# Side-chain replacements in a minibinder against a bacterial UPF0033 domain-containing protein

Target sequence: MRIDARGLSCPQPVLMTKKGVAESPNGVEVLVDNMTACNNVKKFLKNAGFNVTVEEVGDEEFLISSSK

Starting binder sequence: SPEIEFLEDLLKNYEEEFKEKVRDDGPGPDIVKIYLAGFRKMLRLFRESGSPEELIKKLREFKEEISHSENEFVREFFIEIIDIYIKFLELDN

Backbone model:
């Protein structure tokens, strides 16, 4: 499952991520367009017990991937 | 509560982002003070709450209080934020 959270203000990207992991318990991919949202989503996923990787896919554009 | 601590950190980060945005192009200093007071009120609610249920109750009370604010932009800004945090807390994981 990939969640597009670009263009959303805090804390909306994290809410979308929480909804996404409820539907996909083995992990989600999340697109964000700023470092603040990236750090928040990453922290949420780590706290939820996922292994997390982050890839910068453009200028200030990040893809956060999670897995169990 | 780790969930409340996480949400408190989210709000702190948003307040800093707001401060940076208003330095370049924002409302006048009197309106900025009203926004900052709203942030400080919400942070206090997070710090004072011992459970998600207590925090939801306090956020609903603050939403009702701020719904009477004369400034439409401040009112709409905080109502939106409050609603998102309540939804996050109500979403059981």
């Amino acid at each position: 499952m990939r969640i597009d959270a670009r263009g959303l203000s805090c804390p909306q990207p994290v809410l979308m991520t929480k909804k996404g992991v409820a539907e996909s318990p083995n992990g989600v991919e999340v697109l964000v367009d700023n470092m603040t949202a990236c750090n928040n989503v990453k922290k949420f996923l780590k706290n939820a017990g996922f292994n997390v990787t982050v890839e910068e896919v453009g200028d200030e554009e990040f893809l956060i991937s999670s897995s169990k | 509560s780790p969930e409340i601590e996480f949400l408190e950190d989210l709000l702190k980060n948003y307040e800093e982002e707001f401060k940076e945005k208003v330095r370049d192009d924002g409302p006048g200093p009197d309106i900025v003070k009203i926004y900052l007071a709203g942030f400080r009120k919400m942070l206090r609610l997070f710090r004072e709450s011992g459970s998600p249920e207590e925090l939801i109750k306090k956020l609903r009370e603050f939403k009702e209080e701020i719904s009477h604010s004369e400034n439409e932009f401040v009112r709409e800004f905080f109502i939106e934020i409050i609603d998102i945090y309540i939804k996050f807390l109500e979403l059981d994981n």

The site on the UPF0033 target comprises a loop (Ser9, Cys10, Pro11), the following helix (Gln12, Val14, Leu15, Lys18, Lys19) and another helix (Thr36, Asn40, Lys43, Phe44, Asn47). The 93-residue binder faces it with helices 1 and 4. Each round makes replacements in the running best binder, initially the starting design, and is compared with it. All structures and binding changes here come from computation, not measurement.

## Leucine 10 to methionine

Leu10, in binder helix 1, packs against target Val14 and Asn40. The variant outperforms the starting design in silico and becomes the running best. Met10 keeps those contacts and adds target Cys10 and Pro11, probably because its longer, flexible side chain can reach the loop.

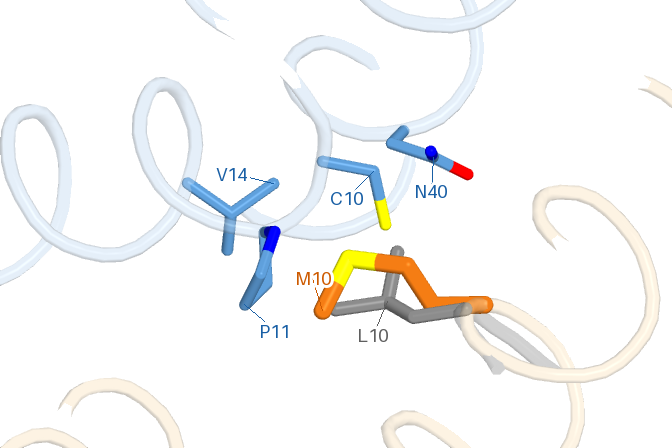
Leucine 10 to methionine (old side chain gray, new orange), with target Cys10, Pro11, Val14 and Asn40 in blue. These views use one predicted model apiece and draw its polar contacts as dashes; the description keeps to bonds found in a majority of the models.

## Isoleucine 84 to glutamine, phenylalanine 88 to asparagine, leucine 91 to isoleucine

In binder helix 4, Ile84 touches target Pro11, Gln12 and Leu15, while Phe88 lies against Val14, Leu15, Lys18 and Phe44. Binder loop residue Leu91 meets target Lys18 and Lys19. The modelled interface deteriorates sharply. No reliable pose emerges; lost nonpolar packing is a plausible cause, though no replacement is isolated.

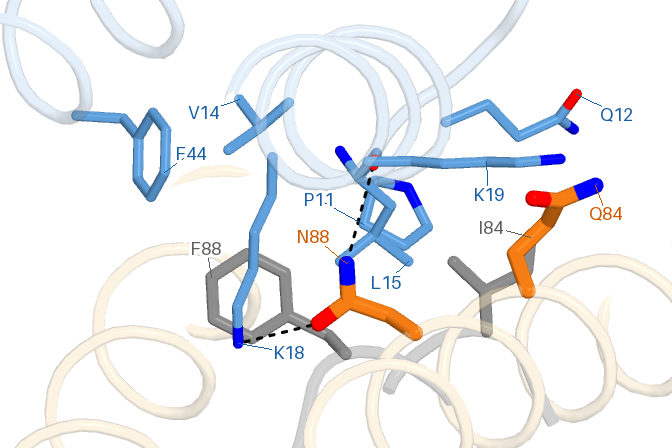
Isoleucine 84 to glutamine and phenylalanine 88 to asparagine, near target Pro11, Leu15 and Phe44.

## Glutamate 3 to alanine, aspartate 9 to glutamate

These helix 1 residues form salt bridges with target Lys18 and Lys43, respectively. The pair greatly underperforms in silico, and the binder's placement becomes uncertain. Alanine cannot form a salt bridge, and the longer glutamate may misplace its charge.

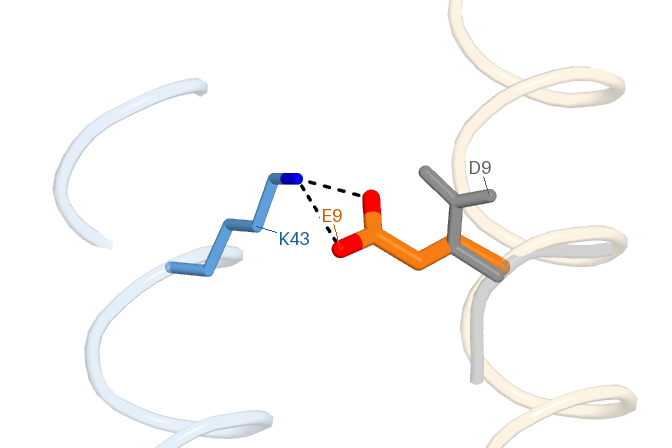
Aspartate 9 to glutamate, beside target Lys43.

## Glutamate 3 to tyrosine, phenylalanine 88 to arginine, aspartate 92 to asparagine

Binder Glu3 pairs with target Lys18, Phe88 covers the adjacent nonpolar patch, and loop residue Asp92 grazes Lys18. The modelled interface deteriorates severely, leaving no dependable pose. Removing acids and adding arginine near a lysine probably creates an unfavorable charge balance.

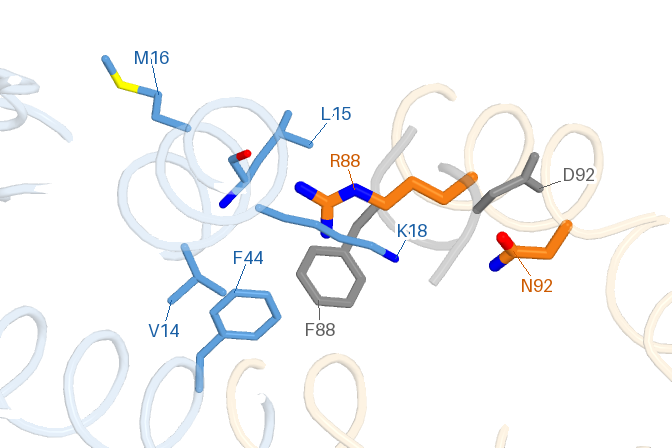
Phenylalanine 88 to arginine and aspartate 92 to asparagine, overlaid on the earlier pose near target Leu15, Lys18 and Phe44.

## Lysine 87 to proline

Lys87, in helix 4, rests on target Leu15. This variant underperforms in silico. Pro87 retains the contact and binder Glu80 gains a hydrogen bond to target Ser9, so the likelier problem is proline's disruption of helical backbone bonding.

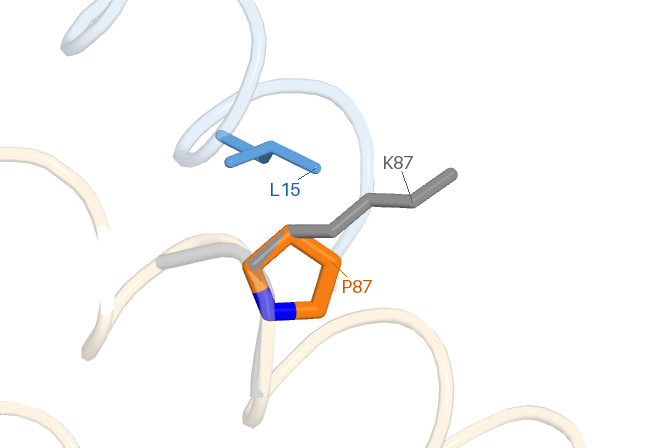
Lysine 87 to proline, beside target Leu15.

## Glutamate 3 to methionine, lysine 87 to glutamate

Binder Glu3 bridges to target Lys18, and Lys87 touches target Leu15. With both replaced, the modelled interface deteriorates. Glu87 and binder Asp92 gain salt bridges to target Lys19 and Lys18, respectively, but Met3 makes no lasting contact and binder Phe88 loses its backbone hydrogen bond to Lys18. The losses apparently outweigh the gains.

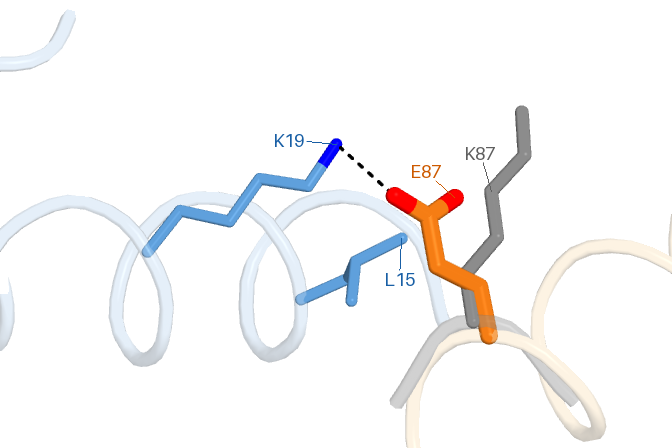
Lysine 87 to glutamate, with target Leu15 and Lys19.

## Phenylalanine 88 to tryptophan

Phe88 packs on target Val14, Leu15, Lys18 and Phe44, and its backbone hydrogen-bonds to Lys18. The replacement underperforms by a wide margin in silico. Trp88 keeps the packing partners but loses the hydrogen bond. Binder Asp92 takes over from Glu3 in pairing with Lys18, and binder Ile84 leaves Leu15, suggesting that the larger ring displaces its neighbors.

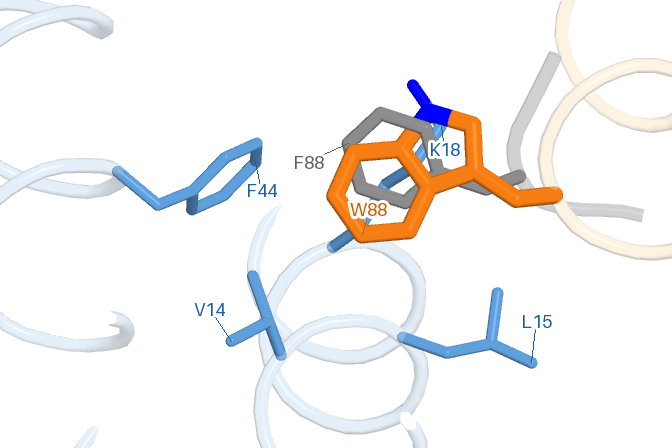
Phenylalanine 88 to tryptophan, against target Val14, Leu15, Lys18 and Phe44.

## Phenylalanine 6 to asparagine, isoleucine 84 to tyrosine

Phe6, in helix 1, contacts target Val14, Lys43 and Phe44; Ile84 contacts target Pro11, Gln12 and Leu15. The modelled interface deteriorates markedly, with no trustworthy pose. Asparagine may leave nonpolar surface uncovered, tyrosine may crowd the site, or both.

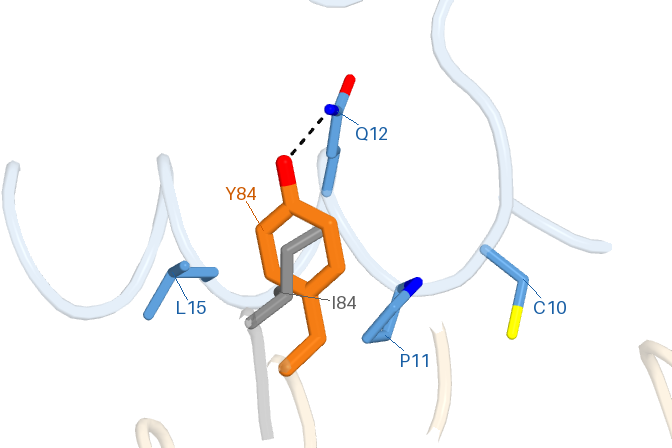
Isoleucine 84 to tyrosine, near target Pro11, Gln12 and Leu15.

## Isoleucine 84 to threonine, lysine 87 to leucine, phenylalanine 88 to tryptophan

These helix 4 residues surround target Leu15. The combination underperforms in silico, so the running best still carries only the Met10 replacement. All keep touching Leu15, and Thr84 hydrogen-bonds to target Gln12. However, Trp88's backbone and binder Glu3 again lose their bonds to target Lys18, making tryptophan the likely liability.

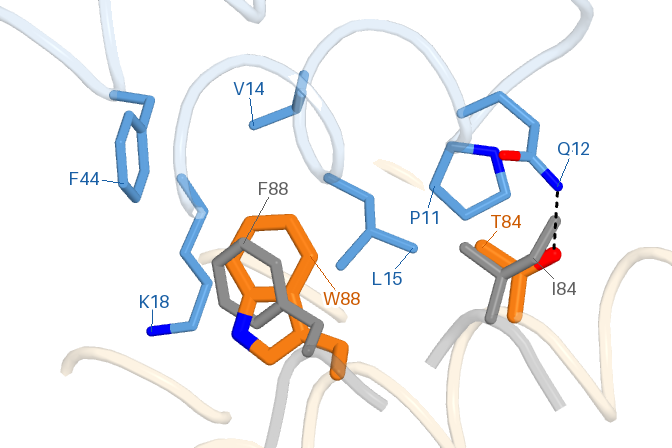
Isoleucine 84 to threonine and phenylalanine 88 to tryptophan, near target Gln12, Leu15 and Lys18.

## Tyrosine 14 to glutamate, aspartate 92 to proline

Tyr14, in binder helix 1, touches target Cys10, while Asp92 only brushes target Lys18. The pair strongly outperforms the running best in silico and is carried forward. Glu14 and Pro92 make the same contacts as their predecessors, so contacts neither explain the gain nor show which replacement supplies it.

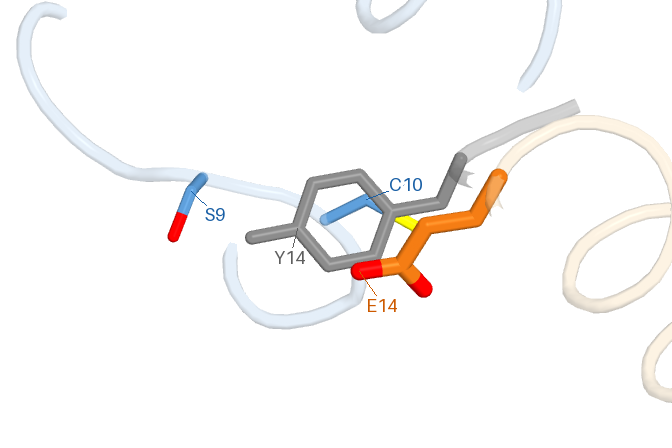
Tyrosine 14 to glutamate, beside target Ser9 and Cys10.

## Proline 27 to methionine, glutamate 64 to lysine, glutamate 80 to phenylalanine

These binder positions, in a loop, helix 3 and helix 4 respectively, have no persistent target contact. The modelled interface improves, and all the replacements enter the running best. Only Phe80 reaches the target, packing on Gln12. Its ring may usefully extend the interface, although the other replacements could contribute indirectly.

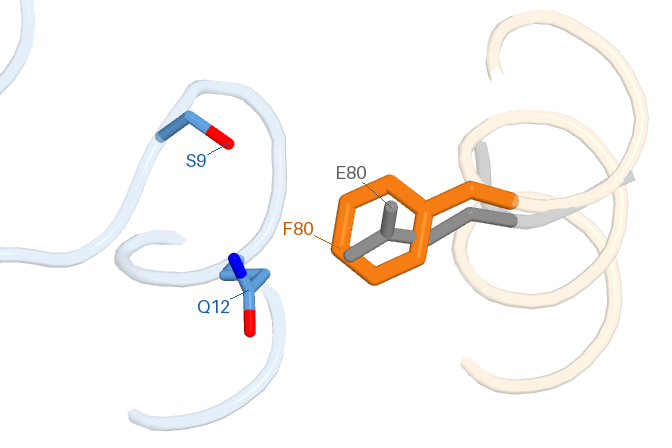
Glutamate 80 to phenylalanine, with target Ser9 and Gln12.

## Serine 69 to valine, lysine 87 to glutamate

Binder loop residue Ser69 makes no steady contact, and Lys87 lies on target Leu15. The modelled interface is about as good as before, and neither replacement is kept. Glu87 adds packing and a salt bridge with target Lys19, perhaps too exposed to water to help much.

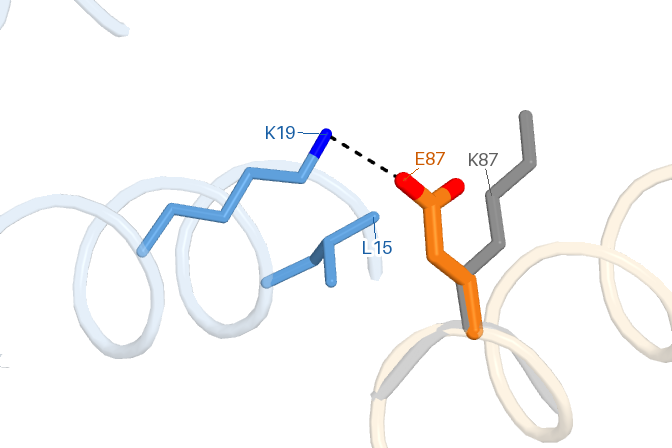
Lysine 87 to glutamate, near target Leu15 and Lys19.

## Aspartate 9 to asparagine, tyrosine 85 to aspartate

Binder Asp9 pairs with target Lys43, and Tyr85, in helix 4, packs on target Pro11. The variant underperforms in silico. Neutral Asn9 loses the salt bridge, and the short Asp85 scarcely reaches Pro11. Either loss could be responsible.

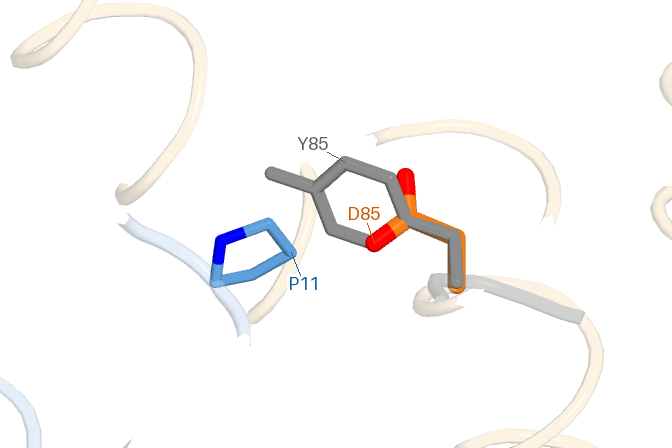
Tyrosine 85 to aspartate, beside target Pro11.

## Glutamate 17 to leucine

In the running best, helix 1 residue Glu17 packs against and hydrogen-bonds to target Thr36. The replacement performs comparably in silico and is not retained. Leu17 preserves only the packing, suggesting that the hydrogen bond is dispensable.

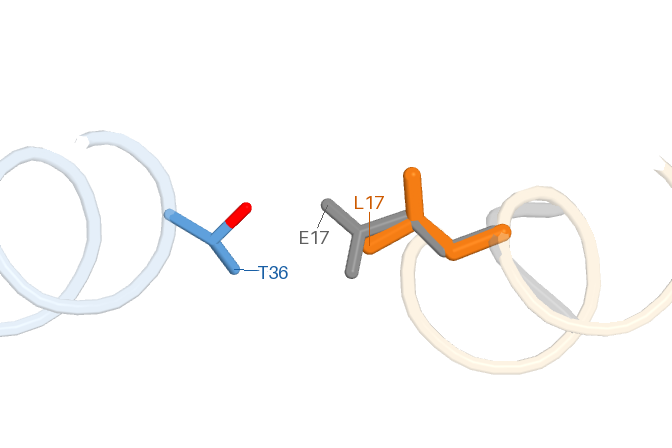
Glutamate 17 to leucine, beside target Thr36.

## Glycine 50 to lysine, isoleucine 66 to valine, lysine 87 to glutamate

Binder Gly50 (loop) and Ile66 (helix 3) do not engage the target, whereas Lys87 touches target Leu15. The result is roughly level in silico, and the running best stands. Glu87 again bridges to target Lys19 without evident benefit, which points toward Met3 as the problem in the earlier round pairing it with Glu87.

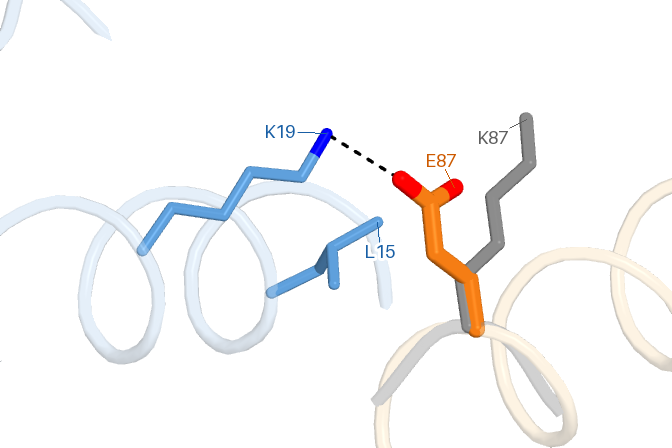
Lysine 87 to glutamate, alongside target Leu15 and Lys19.

## Isoleucine 84 to asparagine

Ile84 sits against target Pro11, Gln12 and Leu15. The modelled interface neither improves nor deteriorates appreciably, and isoleucine stays. Asn84 keeps Pro11 and Leu15. Nearby, binder Phe80 gains target Ser9, while binder Met10 and Ile81 lose target Val14 and Pro11, respectively. The position apparently tolerates a compact polar residue.

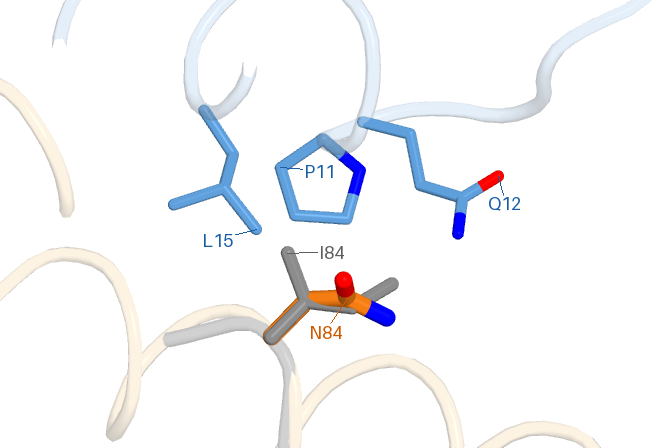
Isoleucine 84 to asparagine, with target Pro11, Gln12 and Leu15.

## Isoleucine 81 to alanine, tyrosine 85 to phenylalanine

Both helix 4 residues pack on target Pro11. Together, the replacements underperform heavily in silico. Phe85 maintains the contact, but Ala81 hardly reaches it. A cavity left by alanine or the missing tyrosine hydroxyl could be the cause; this round cannot separate them.

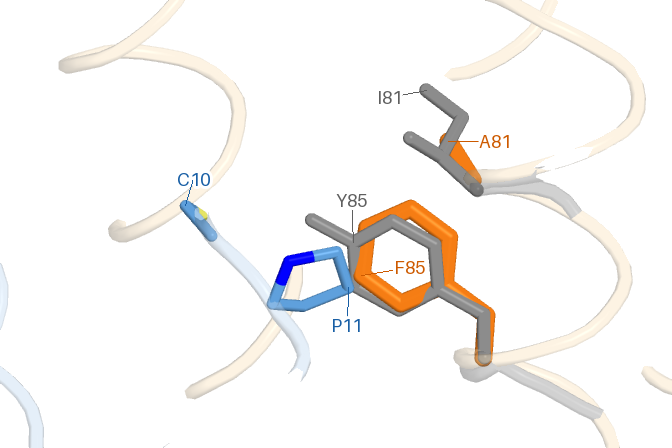
Isoleucine 81 to alanine and tyrosine 85 to phenylalanine, near target Cys10 and Pro11.

## Phenylalanine 80 to valine, lysine 87 to isoleucine, phenylalanine 88 to leucine

Binder Phe80 touches target Gln12, Lys87 touches Leu15, and Phe88 spans Val14, Leu15, Lys18 and Phe44. The modelled interface deteriorates substantially. Ile87 keeps its contact, but Val80 loses Gln12 and Leu88 loses Phe44, suggesting that the smaller side chains fall short.

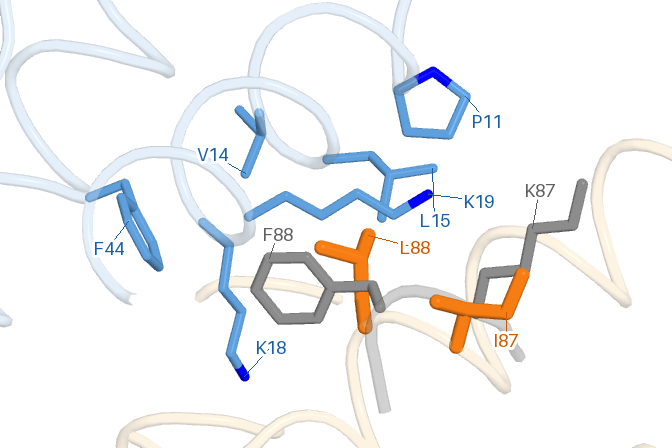
Lysine 87 to isoleucine and phenylalanine 88 to leucine, near target Leu15, Lys18 and Phe44.

## The final design

The overall best carries Met10, Glu14, Met27, Lys64, Phe80 and Pro92. It far outperforms the starting design in silico, with a confidently predicted interface.

Final sequence: SPEIEFLEDMLKNEEEEFKEKVRDDGMGPDIVKIYLAGFRKMLRLFRESGSPEELIKKLREFKKEISHSENEFVREFFIFIIDIYIKFLELPN

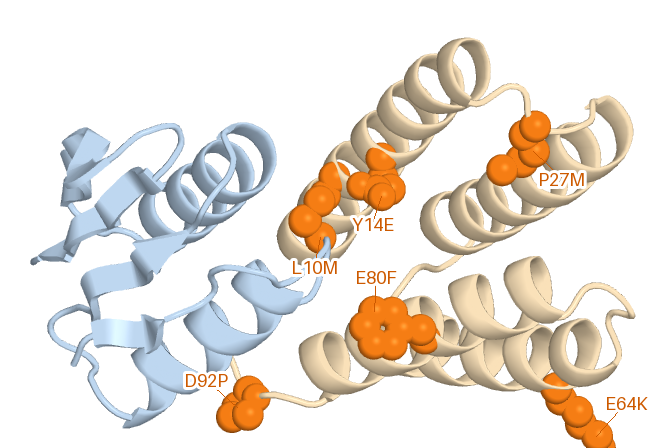
The final complex, with the target pale blue, the binder pale orange and side chains that differ from the start as orange spheres.

## What the predictions favor

The predictions favor a closely fitted nonpolar center: binder Phe6 and Phe88 over target Val14 and Phe44, flexible Met10 reaching the target loop, and bulky Ile81 and Tyr85 against target Pro11. Around it, they favor acidic binder Glu3 and Asp9 opposite target Lys18 and Lys43. Glu14 with Pro92 is favored as a pair, and Phe80 together with Met27 and Lys64. Most of these preferences rest on combined replacements.

Binder positions 17, 84 and 87 are more permissive, accepting leucine, asparagine and glutamate, respectively, without predicted gain. The clearest things to avoid are tryptophan at 88 and proline at 87. Every variant that replaces Phe88 or either lysine-pairing acid underperforms in silico, even when it forms new salt bridges elsewhere.